Nanobody designs against a bacterial OmpA-like domain

Target, a bacterial OmpA-like domain-containing protein: MYGIYFDTGQSVIKPESEAAMSEIAKLLKKEAGMKVNVVGHTDNVGGIDSNMKLSQARADAVVQALVGKYGIGANRLKAYGVGPLAPVASNDTEEGKAKNRRVELVKQ

Starting nanobody: QVQLQESGGGLVQAGGSLRLSCAASGNIVSINTMGWYRQAPGKEREFVAAIKPDGATYYADSVKGRFTISRDNAKNTVYLQMNSLKPEDTAVYYCASLGLPYWGQGTQVTVSS

Here is the predicted structure of the unmutated complex.
Amino acid sequence: MYGIYFDTGQSVIKPESEAAMSEIAKLLKKEAGMKVNVVGHTDNVGGIDSNMKLSQARADAVVQALVGKYGIGANRLKAYGVGPLAPVASNDTEEGKAKNRRVELVKQ
Amino acid sequence: QVQLQESGGGLVQAGGSLRLSCAASGNIVSINTMGWYRQAPGKEREFVAAIKPDGATYYADSVKGRFTISRDNAKNTVYLQMNSLKPEDTAVYYCASLGLPYWGQGTQVTVSS
Repeated sequence: MYGIYFDTGQSVIKPESEAAMSEIAKLLKKEAGMKVNVVGHTDNVGGIDSNMKLSQARADAVVQALVGKYGIGANRLKAYGVGPLAPVASNDTEEGKAKNRRVELVKQ
Repeated sequence: QVQLQESGGGLVQAGGSLRLSCAASGNIVSINTMGWYRQAPGKEREFVAAIKPDGATYYADSVKGRFTISRDNAKNTVYLQMNSLKPEDTAVYYCASLGLPYWGQGTQVTVSS
């Protein structure tokens, strides 16, 4: 599972995630039939409606990059946001929040 | 692989009520966050409601106070009680497991004025 990370309130892919993006693209090109869900997440700061929109925007940004920069077929990628509802780390620390501000790719 | 099957949709007059059900083929309702999304023609899919494993519930502002999400862990089923329905609630409603995303095929809700 690859993590693509974001700053608070942002849907711009951080530069340190470029290596992960490249590796994801290589996997998808190698496995030509593979379809993935692109799942956006937030930390627990803010309201549920705004976090649902933000997480969707994060997932959309990753799809746009995979399609536009890496040439992955759009029909292989389905994006959706789940807001803060599926955390991977505790939201009680900034370190955990940073891990939750992410997009994950999940094989269909 | 888990499958989600929605039921309970239909045609109802404004001000009316419907109860949607979502039966899961696997034992996931007690351990995953379950939710409802909806999509009206020509619009983006939007979040409606969710229930976490610990029982905490979340609602979109547009439905808060009118819709209630609940579950029956023994039946592996999630429910959406929709009261005071408005024409703008017309949409296909999808059940979802938010952790490993499983989606139902959707059930149509149409609210006539």

The site spans a β-sheet face of the target (including N37, V39, H41, Y80 and E104), a loop carrying V82 and L85, and a helix bearing I48, D49 and M52. The nanobody meets the sheet and loop with CDR3 and its framework, and the helix with CDR2 and framework residues F47 and D61. Changed residues are always the binder's, and positions run sequentially along each chain, without antibody numbering. All structures and binding effects here come from prediction, not experiment.

1. The first mutant is Y58I, in CDR2, where the tyrosine packs against target I48 and L85. It is disfavored by the calculation. Isoleucine reaches the same residues, so the contacts leave the loss unexplained.

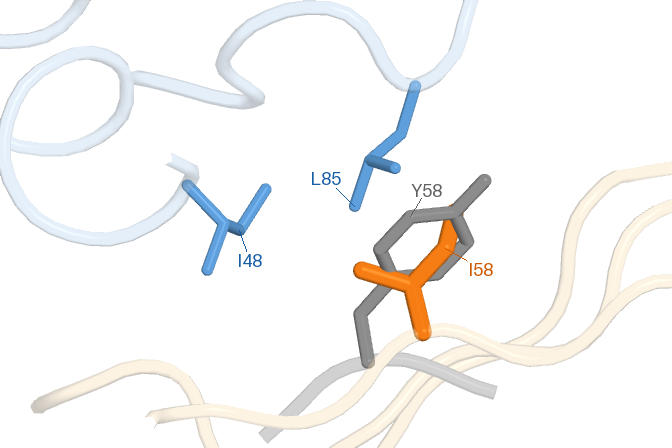
Y58I beside target I48 and L85, with the old side chain gray, the new one orange and target residues blue. The close-ups each come from a single predicted structure, whose polar contacts are dashed; only those that persist from model to model count as bonds in the text.

2. Y58W puts a larger ring against that same hydrophobic pair. The result is a predicted loss, and the starting design stays. Tryptophan also touches I48 and L85, so simply covering them does not seem to be enough.

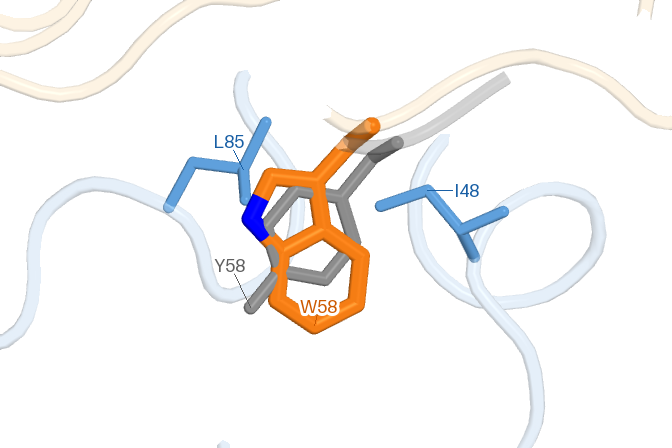
Y58W with target I48 and L85.

3. D54G/Y58V/P101K changes a CDR2 aspartate with no steady contact, the same tyrosine, and a CDR3 proline resting on target N37, V39 and Y80. The calculation favors it, making it the best design so far. V58 keeps only I48. K101 forms a salt bridge with target E104, packs on V39 and V106, and makes a backbone hydrogen bond to N37. Binder R45 gains a hydrogen bond to the target's A79 backbone, and binder W103 now reaches V39 and V82. Lysine plausibly suits the sheet, with a greasy stem for the valines and a charged tip for E104, despite target R102 nearby. This mutant alone cannot apportion credit.

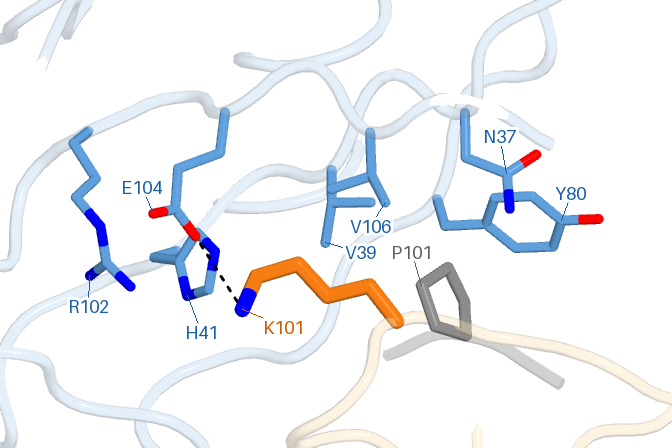
P101K among target N37, V39, R102, E104 and V106.

4. T33Y/K52V/Y59L replaces a CDR1 threonine hydrogen-bonded to the backbone of target L85, plus CDR2 residues that graze L85 and I48. A large predicted loss follows, with no reliable binding arrangement. Losing the threonine's bond may matter, but the changes cannot be separated.

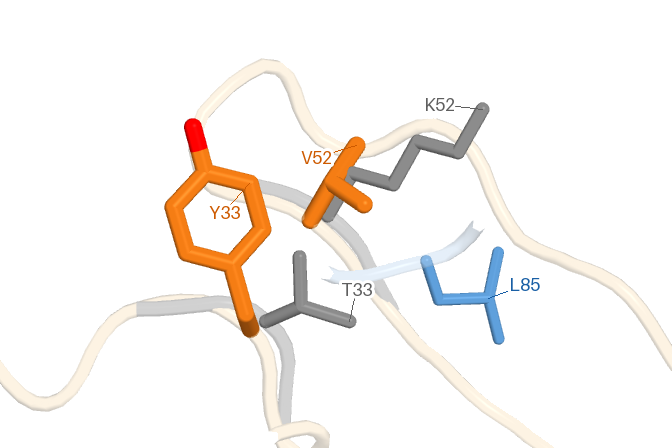
T33Y/K52V near target L85, overlaid on the earlier design's pose.

5. T33Y/K52Y/L98W surrounds target L85 with aromatic rings, one replacing the CDR3 leucine that packs on V82 and L85. This is strongly disfavored by the calculation, which cannot place the nanobody with confidence. Crowding at the loop is a possible cause.

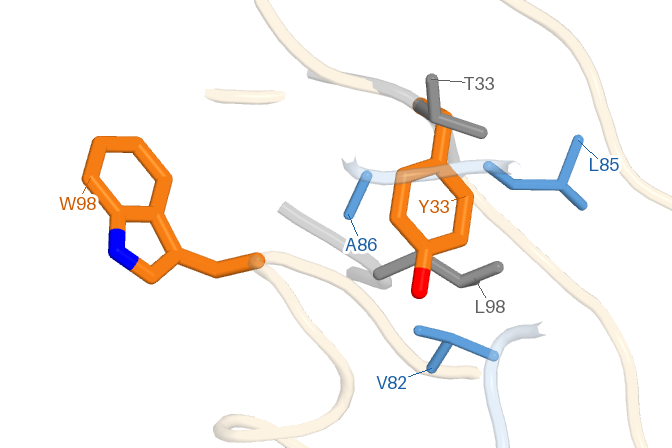
L98W and T33Y by target V82, L85 and A86, overlaid on the earlier design's pose.

6. V58I/L98S/K101S enlarges the valine on target I48 and swaps serines in for the leucine on V82 and L85 and the lysine paired with E104. The predicted loss is large, and no dependable complex emerges. Serine is probably too short and polar to take over either CDR3 role.

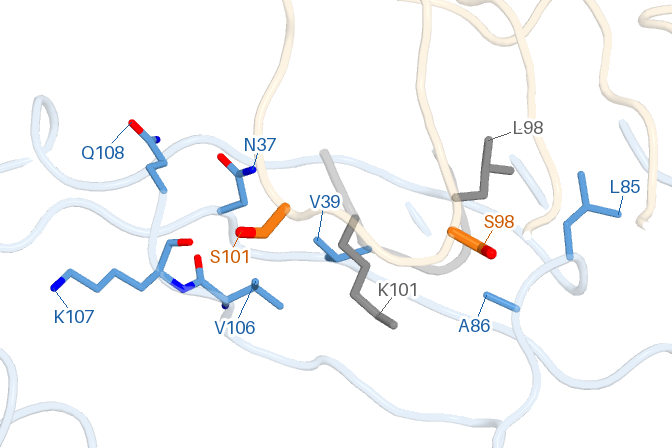
K101S and L98S near target N37, V39, L85 and V106, overlaid on the earlier design's pose.

7. V58F/K101W/Y102Q alters the I48 contact, the salt-bridging lysine and a CDR3 tyrosine that brushes target N37. The calculation strongly disfavors the combination. F58 shifts to L85, Q102 finds no steady partner, and W101 spreads over V39, Y80, V82 and V106. The salt bridge disappears, along with binder R45's hydrogen bond and W103's packing on V39 and V82. Hydrophobic bulk may be a poor substitute for the charge pair.

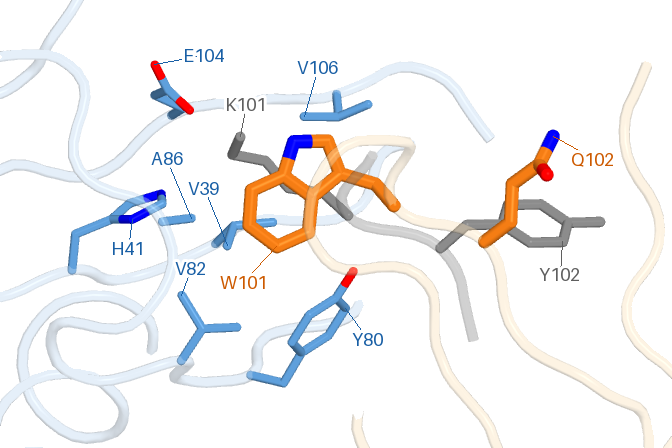
K101W/Y102Q with target V39, Y80, V82, E104 and V106.

8. K101E alone reverses the charge facing target E104. It brings a large predicted loss. Glutamate touches only N37, and binder W103 loses V39 and V82. Repulsion from E104 is the likely reason, and the neighboring target R102 apparently does not compensate.

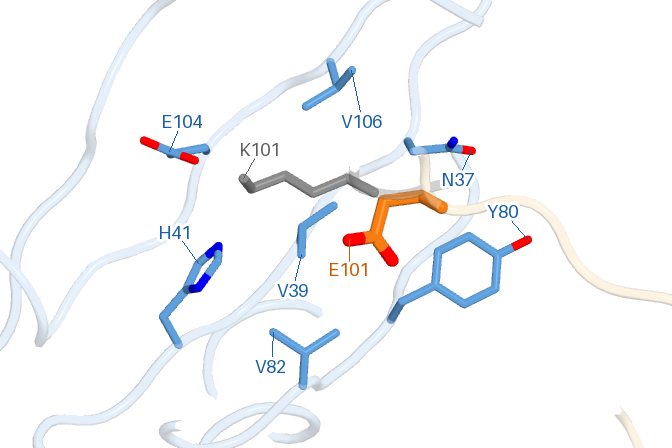
K101E near target N37, V39, H41 and E104.

9. T33N/L98D/L100I changes both the threonine and the leucine that hold target L85, plus a CDR3 leucine skimming V106. It is heavily disfavored by the calculation, leaving the binding geometry uncertain. Burying aspartate against V82 and L85 would be costly, though that change is not tested alone.

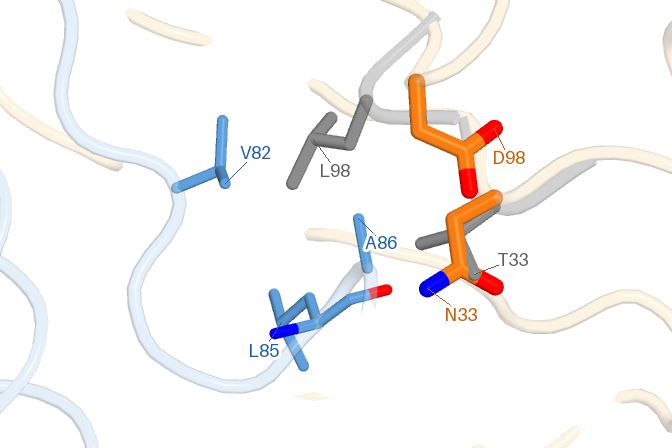
L98D and T33N at target V82, L85 and A86, overlaid on the earlier design's pose.

10. K101P restores the original proline in place of the lysine that reaches target E104. This is a predicted loss. Proline packs on V39 and V106, but with neither a charge nor a backbone NH it makes no salt bridge or bond to N37. Binder W103 again loses V39 and V82. This isolated reversal supports a real contribution from lysine in mutant 3.

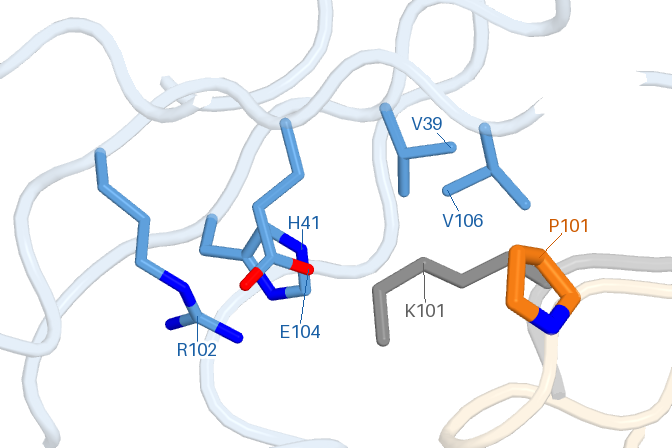
K101P with target V39, R102, E104 and V106.

11. V58H/G99S/L100F changes the valine on target I48 and CDR3 residues at the fringes of A86 and V106. The calculation disfavors it. H58 touches L85 instead of I48, while S99 and F100 remain peripheral. Giving up I48 may contribute, but no single change can be blamed.

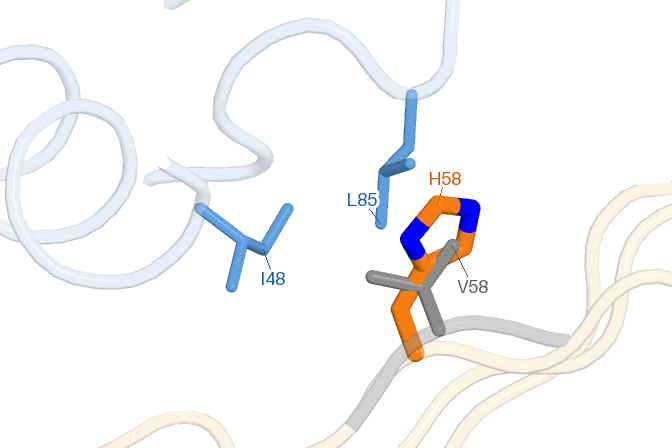
V58H beside target I48 and L85.

12. Y102Q alone replaces the tyrosine that only brushes target N37. It yields a predicted gain and becomes the best design so far. Q102 hydrogen-bonds to the backbone of target K107, a job that plausibly suits a flexible amide. The same change made no steady contact in mutant 7, so its value seems to depend on the other residues present.

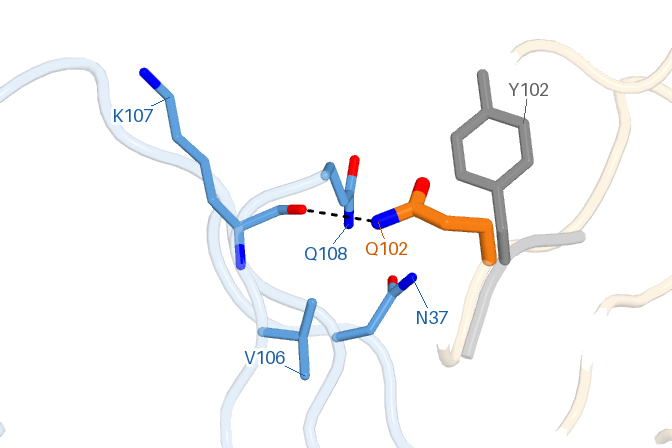
Y102Q near target N37, V106, K107 and Q108.

13. L98F enlarges the side chain on target V82 and L85. The mutant is disfavored by the calculation. Phenylalanine keeps both partners, but the K101 bond to N37, the Q102 bond to K107 and W103's packing on V39 all vanish. The ring may push the rest of CDR3 out of position.

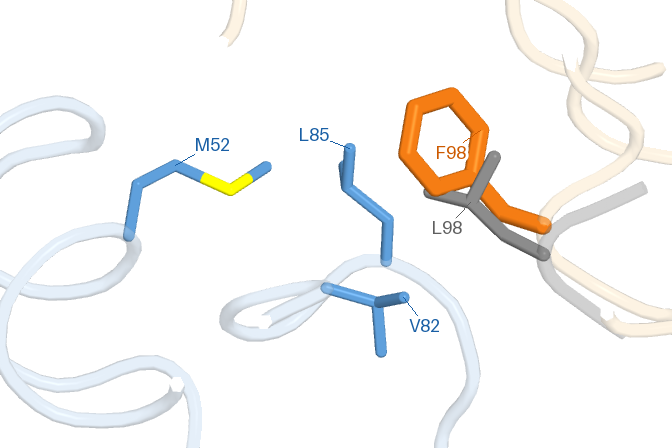
L98F with target M52, V82 and L85.

14. I31R/A56G/G99T changes CDR1 and CDR2 residues without steady contacts, and the glycine at the edge of target A86. It is favored by the calculation and carried forward as the best design so far. R31 and G56 have no steady partners, and T99 still only grazes A86, though binder K101 now also packs on target H41. The contacts say little about which change helps, and an effect on loop shape is only a guess.

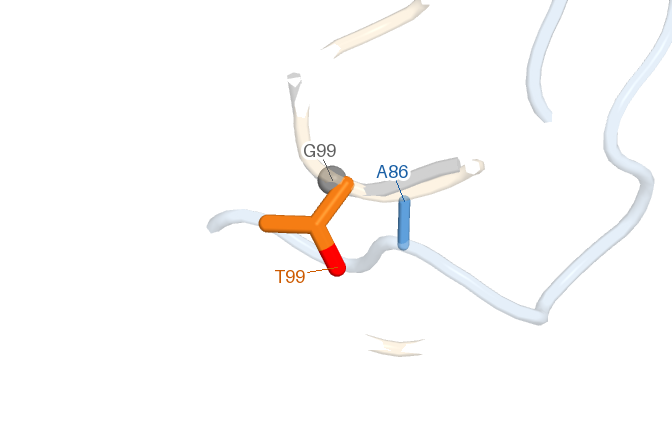
G99T beside target A86.

15. T33I/L98Y/Q102V replaces the threonine, now only lightly touching target L85, the leucine on V82 and L85, and the glutamine bonded to K107. A large predicted loss results. I33 packs on L85 and Y98 retains the leucine's partners, but V102 loses the K107 bond. Binder F47 lets go of L85, and K101 loses H41 and its bond to N37. As in mutant 13, a ring at 98 may disturb the surrounding fit.

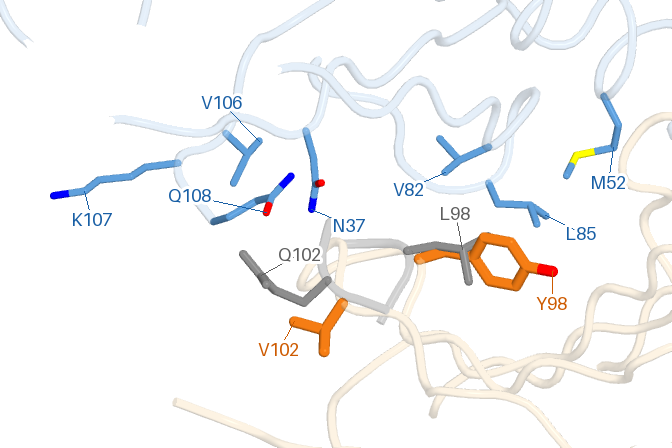
L98Y/Q102V with target N37, V82, L85 and K107.

16. V58N/L98R/K101Y changes the residues holding target I48, the V82/L85 patch and E104. The calculation strongly disfavors it and finds no trustworthy placement. Polar groups on both hydrophobic patches, together with removal of the lysine's charge, could account for this.

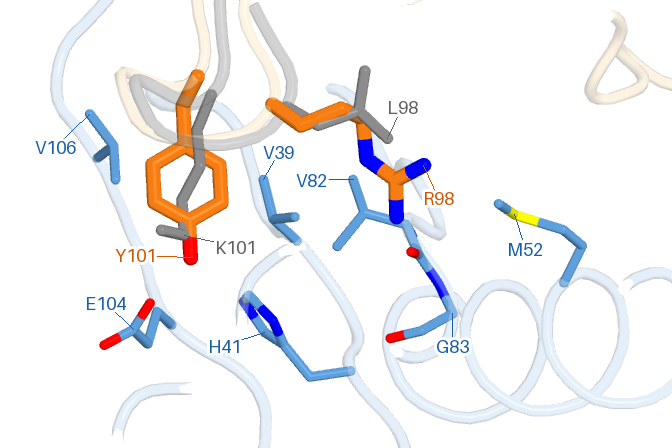
K101Y and L98R near target V39, V82, E104 and V106, overlaid on the earlier design's pose.

17. G54D/T99G/K101P returns a noncontacting glycine, the threonine near target A86 and the lysine on E104 to their starting identities. The predicted loss is large. P101 touches only V39, and binder L98 loses V82, Q102 loses K107 and W103 loses V39. This echoes mutant 10 and suggests that lysine helps seat its neighbors, although the other reversals may add to the loss.

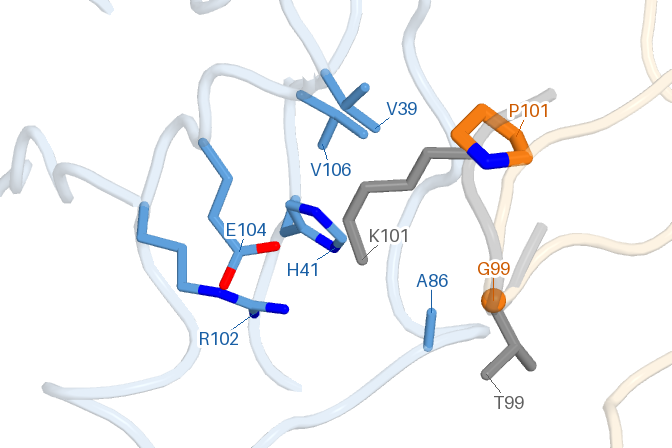
K101P and T99G with target V39, A86, E104 and V106.

18. K52S/Y59R/K101Y changes the CDR2 residues skimming target L85 and I48, and the salt-bridging lysine. It is strongly disfavored by the calculation. Y101 keeps the N37 bond and much of the packing, and hydrogen-bonds to H41 and E104. Binder V58 and T99 gain packing on L85 and A86, but Q102 loses K107 and W103 loses V39. Neutral hydrogen bonds may not replace the salt bridge, though the CDR2 changes could share responsibility.

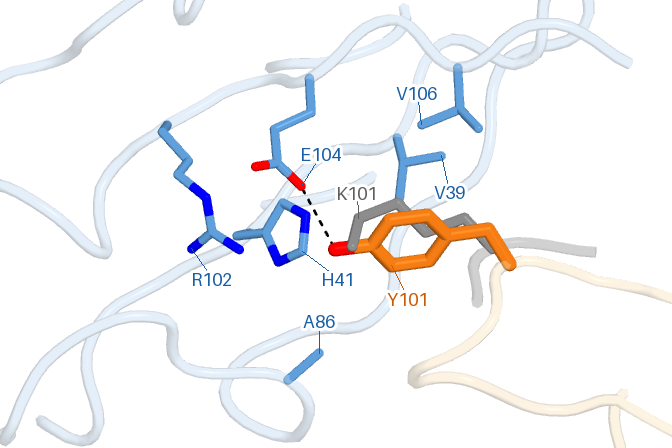
K101Y among target V39, H41, R102, E104 and V106.

The best design overall is mutant 14, which carries I31R/D54G/A56G/Y58V/G99T/P101K/Y102Q. It shows a large predicted gain over the start, with a confidently modelled interface.

Final nanobody: QVQLQESGGGLVQAGGSLRLSCAASGNIVSRNTMGWYRQAPGKEREFVAAIKPGGGTVYADSVKGRFTISRDNAKNTVYLQMNSLKPEDTAVYYCASLTLKQWGQGTQVTVSS

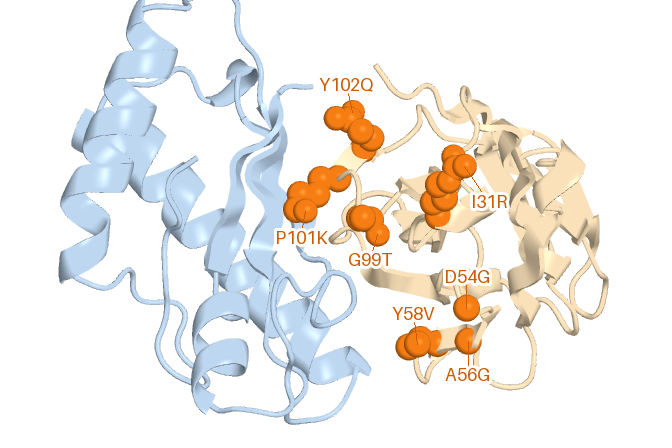
The final complex, with the target pale blue, the binder pale orange and side chains that differ from the start as orange spheres.

The predictions favor lysine at binder position 101, lying across target V39, H41 and V106 and pairing with E104. Beside it they favor glutamine at 102, bonded to the K107 backbone, and leucine at 98 on V82 and L85. Valine at 58 covers I48, but its own benefit is never isolated, and neither are the changes at 31, 54, 56 and 99.

The framework, never varied here, supplies the rest of the modelled interface. Binder F47 packs on target I48, M52 and L85, and W103 on V39, Y80 and V82. Binder Y37 and R45 hydrogen-bond to the backbone of target G81 and A79, and D61 makes a backbone bond to D49 despite their like charges.

The calculations argue against an acid or proline at 101 and phenylalanine at 98. Other replacements at those positions, and all those at 33, appear only in disfavored combinations, so they warrant caution on weaker evidence. Above all, the predictions favor keeping the CDR3 contacts intact together, since extra packing at one position is repeatedly accompanied by losses next door.